User: On this target, a dehydratase of fatty acid synthesis, the most distinctive residue under the binder is a phenylalanine on a helix, with an arginine-bearing strand nearby. The target is beta-hydroxyacyl-ACP dehydratase from Planctomycetota, and the binder is a 66-residue minibinder.
Target sequence: MPPKPLMDLDAMDTGRVVAGPEEVRRCNRQRYEMEQLDGILHLDTEEGIAVGFKDVGGDEFWVRGHIPGRPLLPGVLMCEAAAQLSSYLYGKMFGAEKFLGFGGMEDVKFRSAVVPGDRLVLVAKAEDIRPRRVVCRCQGFVDGRMVYEGTIIGMPM
Starting binder sequence: GPLSLDESYRALKKKFPAMEIIPMKFKGKNVLVVKAKKRKGPALAFSENGKQLSDEDFEKIYELFP

Predicted complex (target, then binder):
């Protein structure tokens, strides 16, 4: 039984992109093939919540090899996308001088496959923020179905 | 030279415009705490001259924050 959603995504205007890839790059250091976010749909720096998305492409680097003839978004790239969303949230809250290094992950579950053509919608909620350690609880959805959940442990650096 | 409390407050507010900057006393000295508005605990703490506090002192401040 999937856990409760961190945010009511049905109440959101998912057609409104509030920050594009260039705005994400102002907080995040990943570039090119390592960029796993296409934009931001919601940001609440008072609560510490962000919602982002990845439009899963048919020409991404993993498609030919994971799995030949049956492209499936690697689960580890869902973890990476969640970490990039957490780093964006951190940068919007505390400025872009530091980014959030990926220090660990806990309680990761991949609940359904994600394929080219899907939009992966990610939610990150900061659960604990300390000078050297930030903990974000994250969830991922395709068409309203939870496909991913996990906790991202970040290190400001 | 060292910043005044007011100068440090303004610098932190400029650096963290989305955050609350809260002056308080710690070990008889002024400190400045950076906190998200709707969260309970602080995220960062600085001395009155703008230097980030040690991890040990931050944890003590965190425990004191209501």
């Amino acid at each position: 039984m999937p856990p409760k959603p961190l945010m009511d995504l049905d109440a959101m205007d998912t057609g409104r992109v509030v920050a594009g890839p260039e705005e994400v790059r102002r907080c995040n250091r990943q570039r090119y093939e390592m960029e796993q976010l296409d934009g931001i749909l919601h940001l609440d720096t008072e609560e510490g919540i962000a919602v982002g998305f990845k439009d899963v492409g048919g020409d991404e680097f993993w498609v030919r090899g994971h799995i030949p003839g049956r492209p499936l978004l690697p689960g580890v790239l869902m973890c990476e996308a969640a970490a990039q969303l957490s780093s964006y949230l951190y940068g919007k809250m505390f400025g872009a001088e530091k980014f959030l290094g990926f220090g660990g992950m806990e309680d990761v579950k991949f609940r359904s496959a994600v394929v080219p053509g899907d939009r992966l919608v990610l939610v990150a909620k900061a659960e604990d923020i300390r000078p050297r350690r930030v903990v974000c609880r994250c969830q991922g959805f395709v068409d309203g179905r939870m496909v991913y959940e996990g906790t991202i442990i970040g290190m400001p650096m | 030279g060292p910043l005044s409390l007011d100068e440090s407050y303004r610098a932190l507010k400029k650096k963290f415009p989305a955050m609350e900057i809260i002056p308080m006393k710690f070990k008889g000295k002024n400190v400045l705490v950076v906190k998200a508005k709707k969260r309970k605990g602080p995220a960062l703490a600085f001395s009155e001259n703008g230097k980030q506090l040690s991890d040990e002192d931050f944890e003590k401040i965190y425990e004191l924050f209501p």
What does the starting interface look like?

Model: The phenylalanine is the target's Phe94, and the binder's Phe16, Met19 and Ala43 all sit against it. The binder's loop from Lys37 to Arg39 runs along the target's Glu46 and Glu47, with Arg39 reaching Ala126 and Ile129. Its second helix brings Asp55, Phe58, Glu59 and Tyr62 to the target's Arg130, Pro131 and Arg132. Every structure and every outcome discussed here is computed; none is measured, and whether any of these designs really binds is unknown.

User: Start with Phe16, in the loop after the binder's first helix. What does Phe16 to Tyr do, adding a hydroxyl to the ring?

Model: Predicted binding is unchanged, so the starting design stays the reference. Phe16 lies against the target's Phe94, and Tyr16 does the same. Tyrosine probably serves equally well because it keeps a large aromatic ring there.

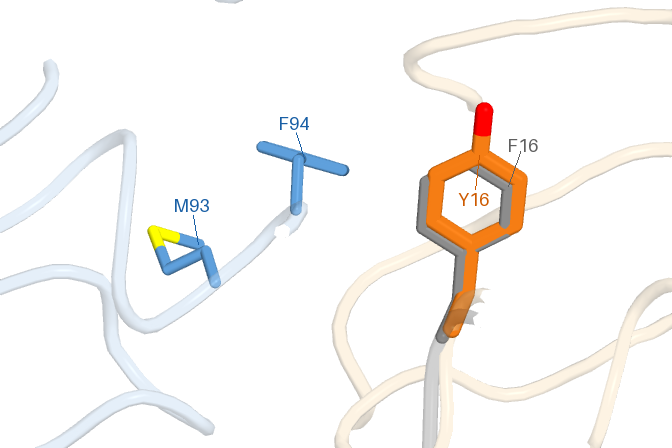
Phe16 to Tyr on the binder, with the old side chain in gray, the new one in orange and the target's Met93 and Phe94 in blue. Only one of the repeated predictions is pictured each time, with dashes for its possible hydrogen bonds; the text follows the consensus of the predictions, so the two can differ.

User: What about a design with two replacements, Arg39 to Gly in the loop and Phe58 to Tyr on the second helix?

Model: It performs on a par with the reference in silico, and the reference stays. Arg39 hydrogen-bonds through its side chain to the backbone of the target's Glu47, Ala126 and Glu127, and lies against Ala126 and Ile129. Gly39 keeps only a light touch on Glu127. Tyr58 still rests on the target's Pro131 but no longer on Arg130, and the binder's Lys37 and Lys38 lose contacts with Glu46. So many losses at no predicted cost are not explained by the contacts, and the pair cannot show what either replacement does alone.

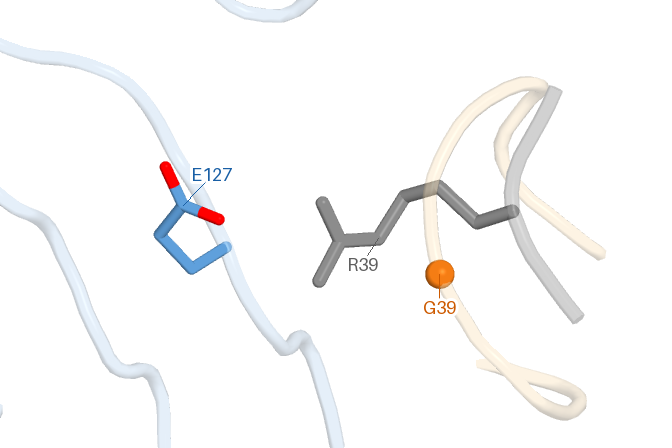
Arg39 to Gly beside the target's Glu127, with the old binder laid onto the new pose.

User: Now Glu59 on the second helix. How does Glu59 to His fare?

Model: It underperforms the reference in silico and is dropped. Glu59 forms a salt bridge with the target's Arg130. With His59 the model gives no trustworthy placement, so no new contact can be read. The likely problem is charge: histidine lacks the full negative charge that glutamate offers an arginine.

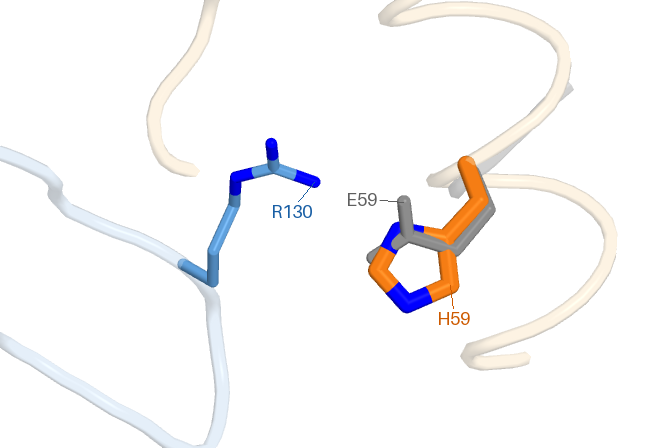
Glu59 to His near the target's Arg130, with the variant laid onto the earlier design's pose.

User: Back to the loop: what if the replacement is Arg39 to Ala, on its own?

Model: Predicted binding is again unchanged, and the reference stays. Ala39 has no lasting contact with the target, so all of Arg39's hydrogen bonds and packing are gone. Nearby, the binder's Lys38 gains a salt bridge with the target's Glu47 but loses its backbone-to-backbone hydrogen bond and its packing on Glu46. The inference is that arginine's polar contacts add little to the prediction here.

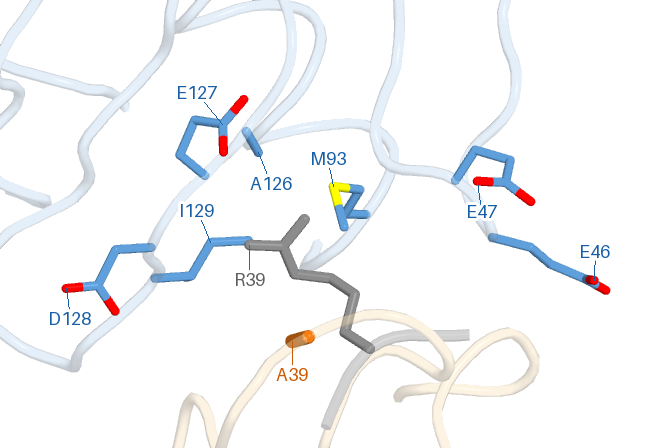
Arg39 to Ala, with the target's Glu46, Glu47, Met93, Ala126, Glu127, Asp128 and Ile129.

User: Position 16 accepts one other aromatic ring. What about Phe16 to His?

Model: Predicted binding is reduced, and the reference is kept. Phe16 covers the target's Phe94, whereas the His16 design has no dependable pose to inspect. Histidine is aromatic too, but its ring is smaller and more polar than that of phenylalanine or tyrosine, which probably suits a greasy partner like Phe94 less well.

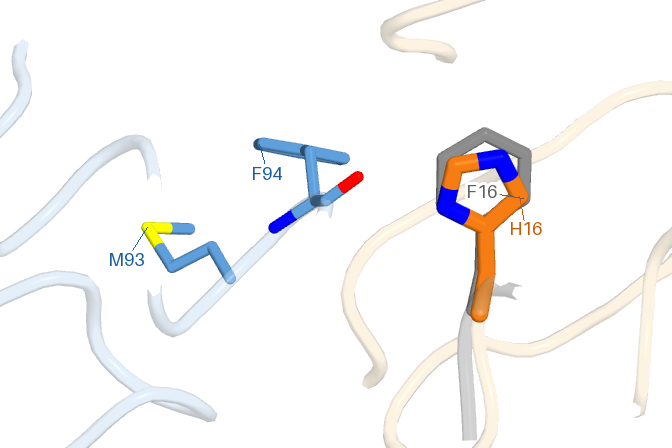
Phe16 to His, with the target's Met93 and Phe94.

User: Ala43 sits on the binder's third strand. What happens with Ala43 to Glu?

Model: This design underperforms in silico, so Ala43 remains. The alanine's small side chain lies against the target's Phe94 and Ile129. For Glu43 the model commits to no clear arrangement. A longer, charged side chain is probably a poor match for two hydrophobic neighbours.

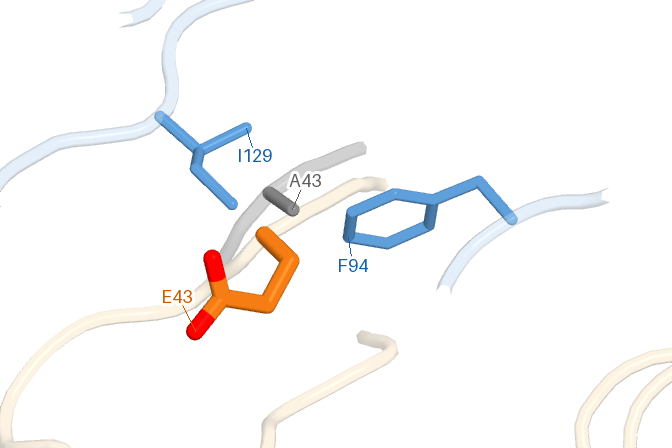
Ala43 to Glu, with the target's Phe94 and Ile129.

User: Val34, on the second strand, is also hydrophobic. Does Val34 to Phe change anything?

Model: Predicted binding is reduced, and the reference does not move. Val34 has no steady contact with the target in the reference, and the Phe34 design lacks a reliable pose. The contacts therefore don't explain the drop. A bulkier side chain may disturb the binder itself, but that is only a guess.

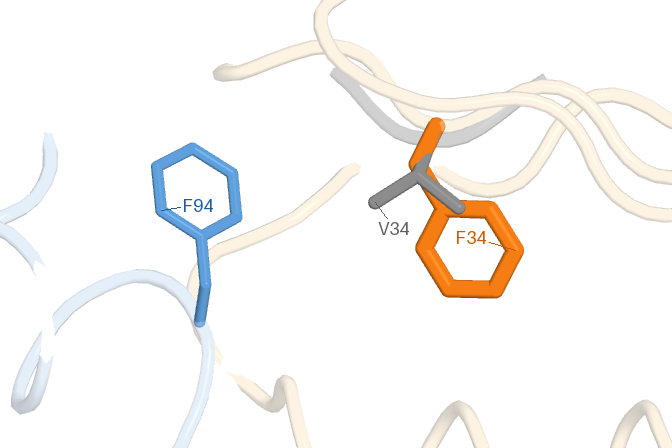
Val34 to Phe, with the target's Phe94.

User: Tyr62 is near the end of the second helix. How does Tyr62 to His do, with a smaller and more polar ring?

Model: It outperforms the reference in silico and becomes the new reference, so His62 is carried forward. Tyr62 rests on the target's Arg130, and His62 does too. With the same contact before and after, the interface gives no clear reason for the gain; it shows only that the smaller ring can still cover the arginine.

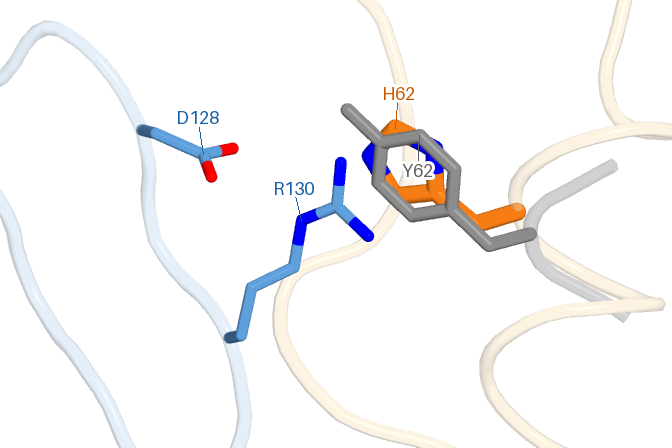
Tyr62 to His, with the target's Asp128 and Arg130.

User: With His62 in place, consider Leu44 on the third strand. What does Leu44 to Ser do?

Model: Predicted binding is greatly reduced, and Leu44 stays. The leucine lies against the target's Pro131, while Ser44 comes with no pose worth reading. Serine is smaller and polar, so it probably gives up the hydrophobic cover that leucine provides for the proline.

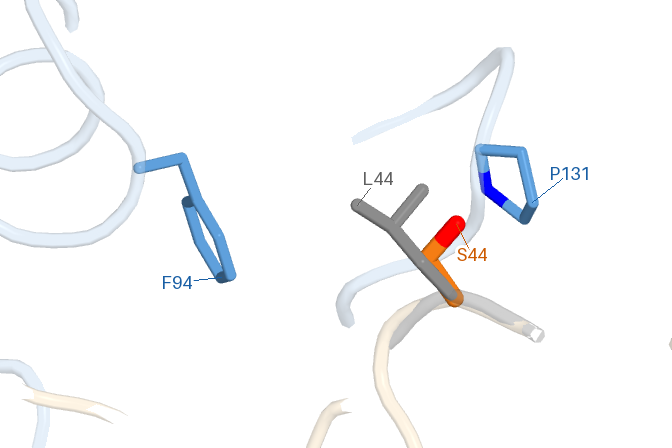
Leu44 to Ser, with the target's Phe94 and Pro131.

User: Does Phe16 to Tyr behave differently now that the reference carries His62?

Model: No, predicted binding is unchanged once more, and the reference keeps Phe16. Both rings sit on the target's Phe94, as they did in the starting background. The same inference holds: a large aromatic side chain is what matters, and the added hydroxyl makes little difference.

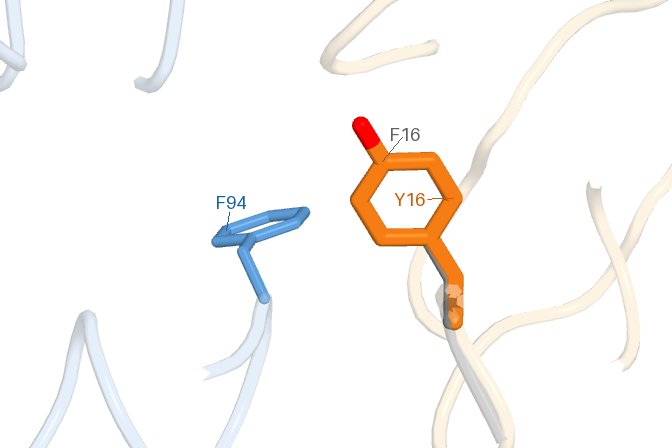
Phe16 to Tyr in the His62 background, with the target's Phe94.

User: And Val34 to Leu, a smaller step than phenylalanine?

Model: It falls far below the reference in silico and is not kept. In this reference Val34 only grazes the target's Phe94, and the Leu34 design has no pose firm enough to analyse. Leucine is closer in size to valine than phenylalanine is, yet it does worse, so bulk alone cannot account for both results. The contacts leave the cause open.

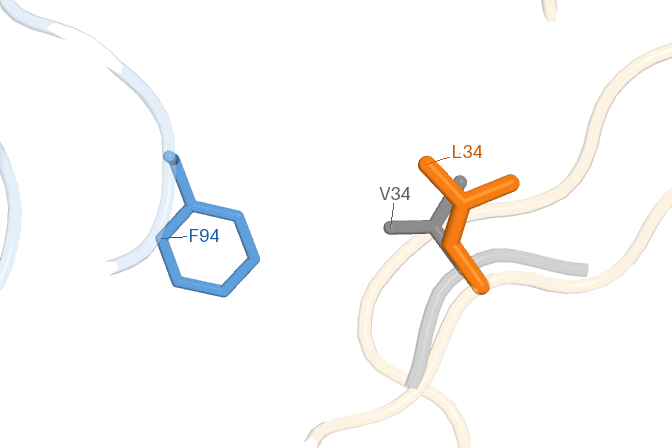
Val34 to Leu, with the target's Phe94.

User: Ala36 lies where the loop begins. What does Ala36 to Leu do?

Model: Predicted binding is reduced, and Ala36 stays. The alanine lightly touches the target's Thr45, Glu46 and Met93, whereas Leu36 settles on Ile129. Elsewhere on the binder, Leu44 gains contact with Phe94, and Lys38 gains a salt bridge with Glu47. Against that, Lys37 and Lys38 lose their packing on Glu46, and Lys38 its backbone-to-backbone hydrogen bond there. The larger side chain probably shifts the loop, trading those contacts for new ones.

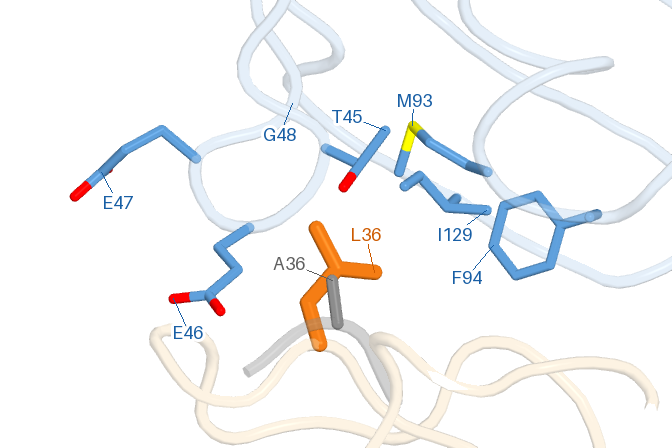
Ala36 to Leu, with the target's Thr45, Glu46, Glu47, Gly48, Met93, Phe94 and Ile129.

User: Position 39 has been tried with very small residues. What about Arg39 to Met, long but uncharged?

Model: It outperforms the reference in silico, and Met39 joins His62 in the new reference. Met39 gives up arginine's hydrogen bonds to the target's backbone but keeps the packing on Ala126 and Ile129. The binder's Ala18 now meets Thr45, while Lys38 loses its salt bridge with Glu46 and Asp55 its packing on Arg132. A flexible hydrophobic side chain probably suits Ala126 and Ile129 better than a charged one, and unlike glycine or alanine it is long enough to cover them.

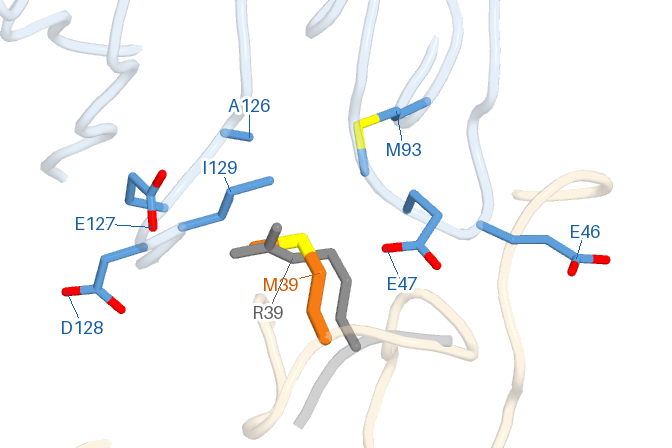
Arg39 to Met, with the target's Glu46, Glu47, Met93, Ala126, Glu127, Asp128 and Ile129.

User: Met19 is another methionine in the binder's first loop. How does Met19 to Gln compare, similar in length but polar?

Model: It underperforms the reference in silico, so Met19 is retained. The methionine packs against the target's Met93 and Phe94. Gln19 stays on Phe94 and hydrogen-bonds through its side chain to the backbone of Met93. Asp55 regains its packing on Arg132, but Ala18 loses Thr45 and Lys38 loses its backbone bond to Glu46. The new hydrogen bond probably doesn't repay the loss of a hydrophobic side chain between two hydrophobic residues.

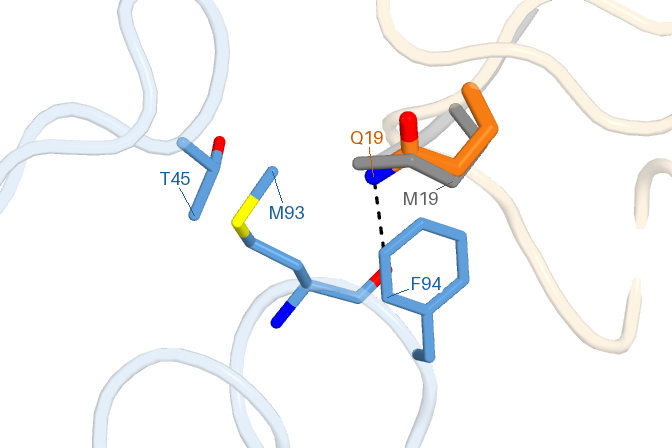
Met19 to Gln, with the target's Thr45, Met93 and Phe94.

User: What about a design with Ala18 to Val and Ala36 to Leu together?

Model: Predicted binding is reduced, and both alanines stay. Ala18 sits on the target's Thr45, while Val18 moves to Glu46; Leu36 now lies on Met93. The binder's Leu44 gains Phe94 and Asp55 gains Arg132, but Lys37 and Lys38 again lose their hold on Glu46. Ala36 to Leu also did worse alone, and its bulk may be disturbing the loop here as well. The share due to Val18 cannot be separated.

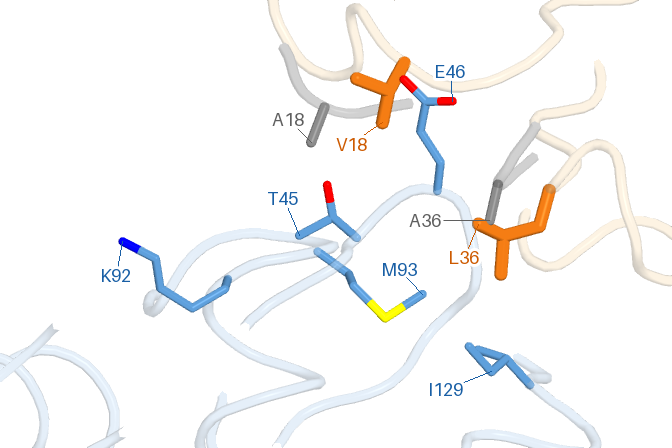
Ala18 to Val and Ala36 to Leu, with the target's Thr45, Glu46, Lys92, Met93 and Ile129.

User: At position 43, does an aromatic do the job? Try Ala43 to Tyr.

Model: Predicted binding is greatly reduced, and Ala43 stays. The alanine touches the target's Phe94 and Ile129; for Tyr43 the model offers no convincing pose. Tyrosine and glutamate differ in chemistry but are both much larger than alanine, so limited room is the likeliest common reason for their poor showing.

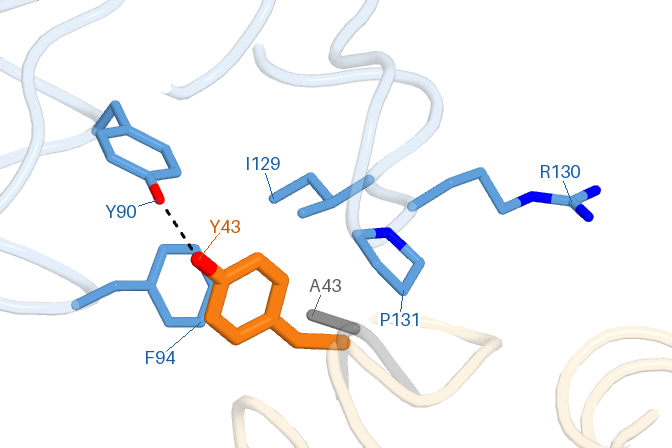
Ala43 to Tyr, with the target's Tyr90, Phe94, Ile129, Arg130 and Pro131.

User: His62 faces an arginine. What does His62 to Glu do, bringing a negative charge?

Model: It falls far short of the reference in silico, and His62 stays. The histidine rests on the target's Arg130, but the Glu62 design yields no settled interface. Opposite charges should attract, so charge matching alone doesn't predict this result. The binder's Glu59 already pairs with Arg130, and a second acid may add little, though the contacts can't confirm that.

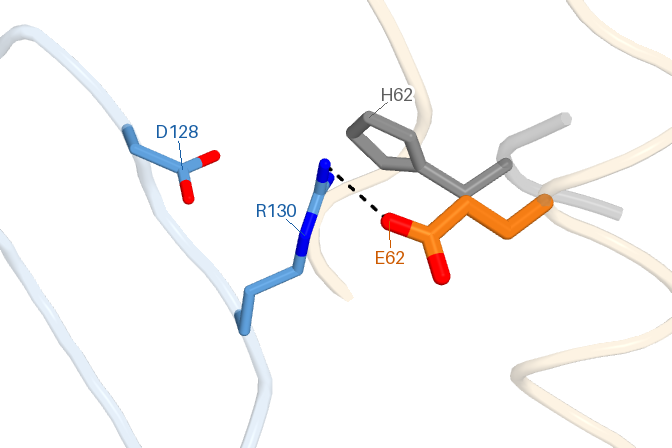
His62 to Glu, with the target's Asp128 and Arg130.

User: Next, a design with Lys15 to Glu at the end of the first helix and Phe16 to Tyr beside it. How does the pair do?

Model: It outperforms the reference in silico, so Glu15 and Tyr16 are carried forward with Met39 and His62. Lys15 has a salt bridge with the target's Glu97; Glu15 has one with Lys98 instead. Tyr16 remains on Phe94, and Asp55 gains packing on Arg132. The charge reversal works on paper because the target offers both signs side by side. Tyrosine made no difference in two earlier backgrounds, which points towards Glu15, but Glu15 is never tested alone, so the credit stays with the pair.

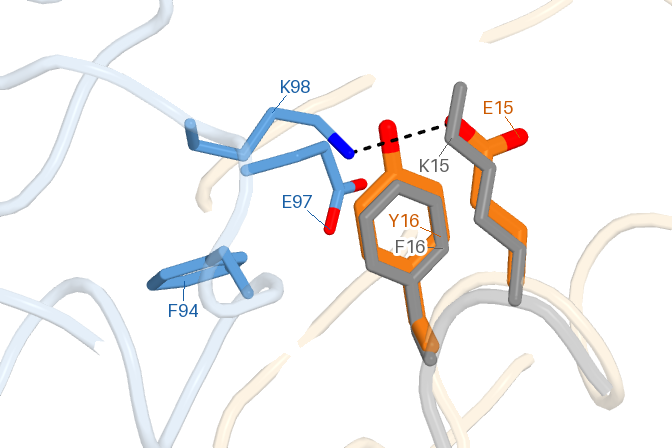
Lys15 to Glu and Phe16 to Tyr, with the target's Phe94, Glu97 and Lys98.

User: And a design that combines Met19 to Glu with His62 to Met?

Model: Predicted binding is greatly reduced, and the reference keeps Met19 and His62. Met19 covers the target's Met93 and Phe94, and His62 rests on Arg130; with both replaced, no interface emerges that can be trusted. A charged side chain at 19 is probably unwelcome beside two hydrophobic residues, in line with the weaker result for glutamine. Met62 is untested by itself, so its part is unknown.

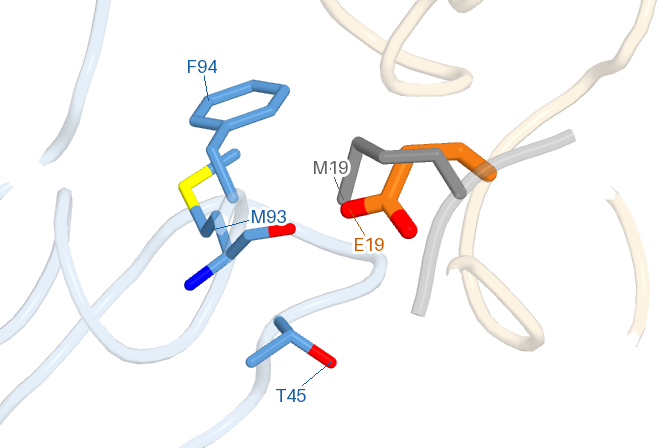
Met19 to Glu, with the target's Thr45, Met93 and Phe94.

User: Which design is the overall best, and how does it differ from the start?

Model: The best is the reference with Glu15, Tyr16, Met39 and His62, which is predicted to outperform the starting design by a large margin.
Best binder sequence: GPLSLDESYRALKKEYPAMEIIPMKFKGKNVLVVKAKKMKGPALAFSENGKQLSDEDFEKIHELFP

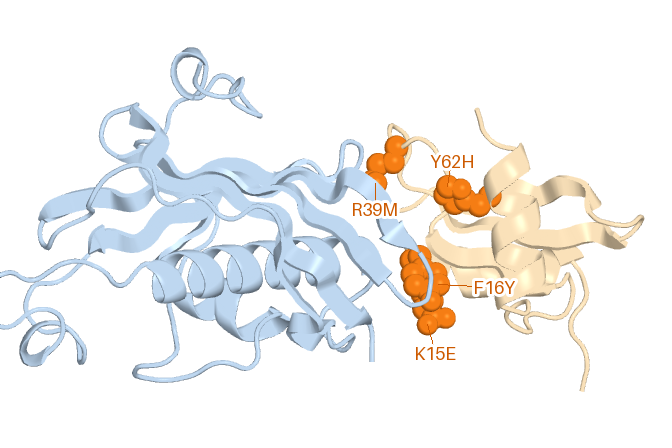
The whole complex, with the target in pale blue, the binder in pale orange and the side chains at Glu15, Tyr16, Met39 and His62 as orange spheres.

User: So what does this target want from a binder?

Model: The predictions favor a hydrophobic centre with matched charges around it. Over the target's Met93 and Phe94, they favor a large aromatic at binder position 16, where phenylalanine and tyrosine are interchangeable and histidine is weaker, and methionine at 19 rather than a polar or charged residue. Position 43, between Phe94 and Ile129, should stay as small as alanine. Position 44 needs a hydrophobic residue such as leucine over Pro131.

In the loop, position 39 does best with a long hydrophobic side chain over Ala126 and Ile129; arginine's hydrogen bonds there look dispensable. Alanine at 36 is preferred to leucine, which costs Lys37 and Lys38 their contacts with the target's Glu46. Valine at 34 is best left alone, although the contacts don't say why.

Around the edge, an acid at 59 suits the target's Arg130, and Asp55, never varied, pairs with Arg132. Histidine is the best residue tried at 62, where glutamate does badly despite facing an arginine. Glutamate at 15 can pair with Lys98, but its benefit is seen only together with Tyr16. The things to avoid are polar replacements in the hydrophobic centre, bulk at positions 36 and 43, and the assumption that an added charge or hydrogen bond will pay for lost hydrophobic cover.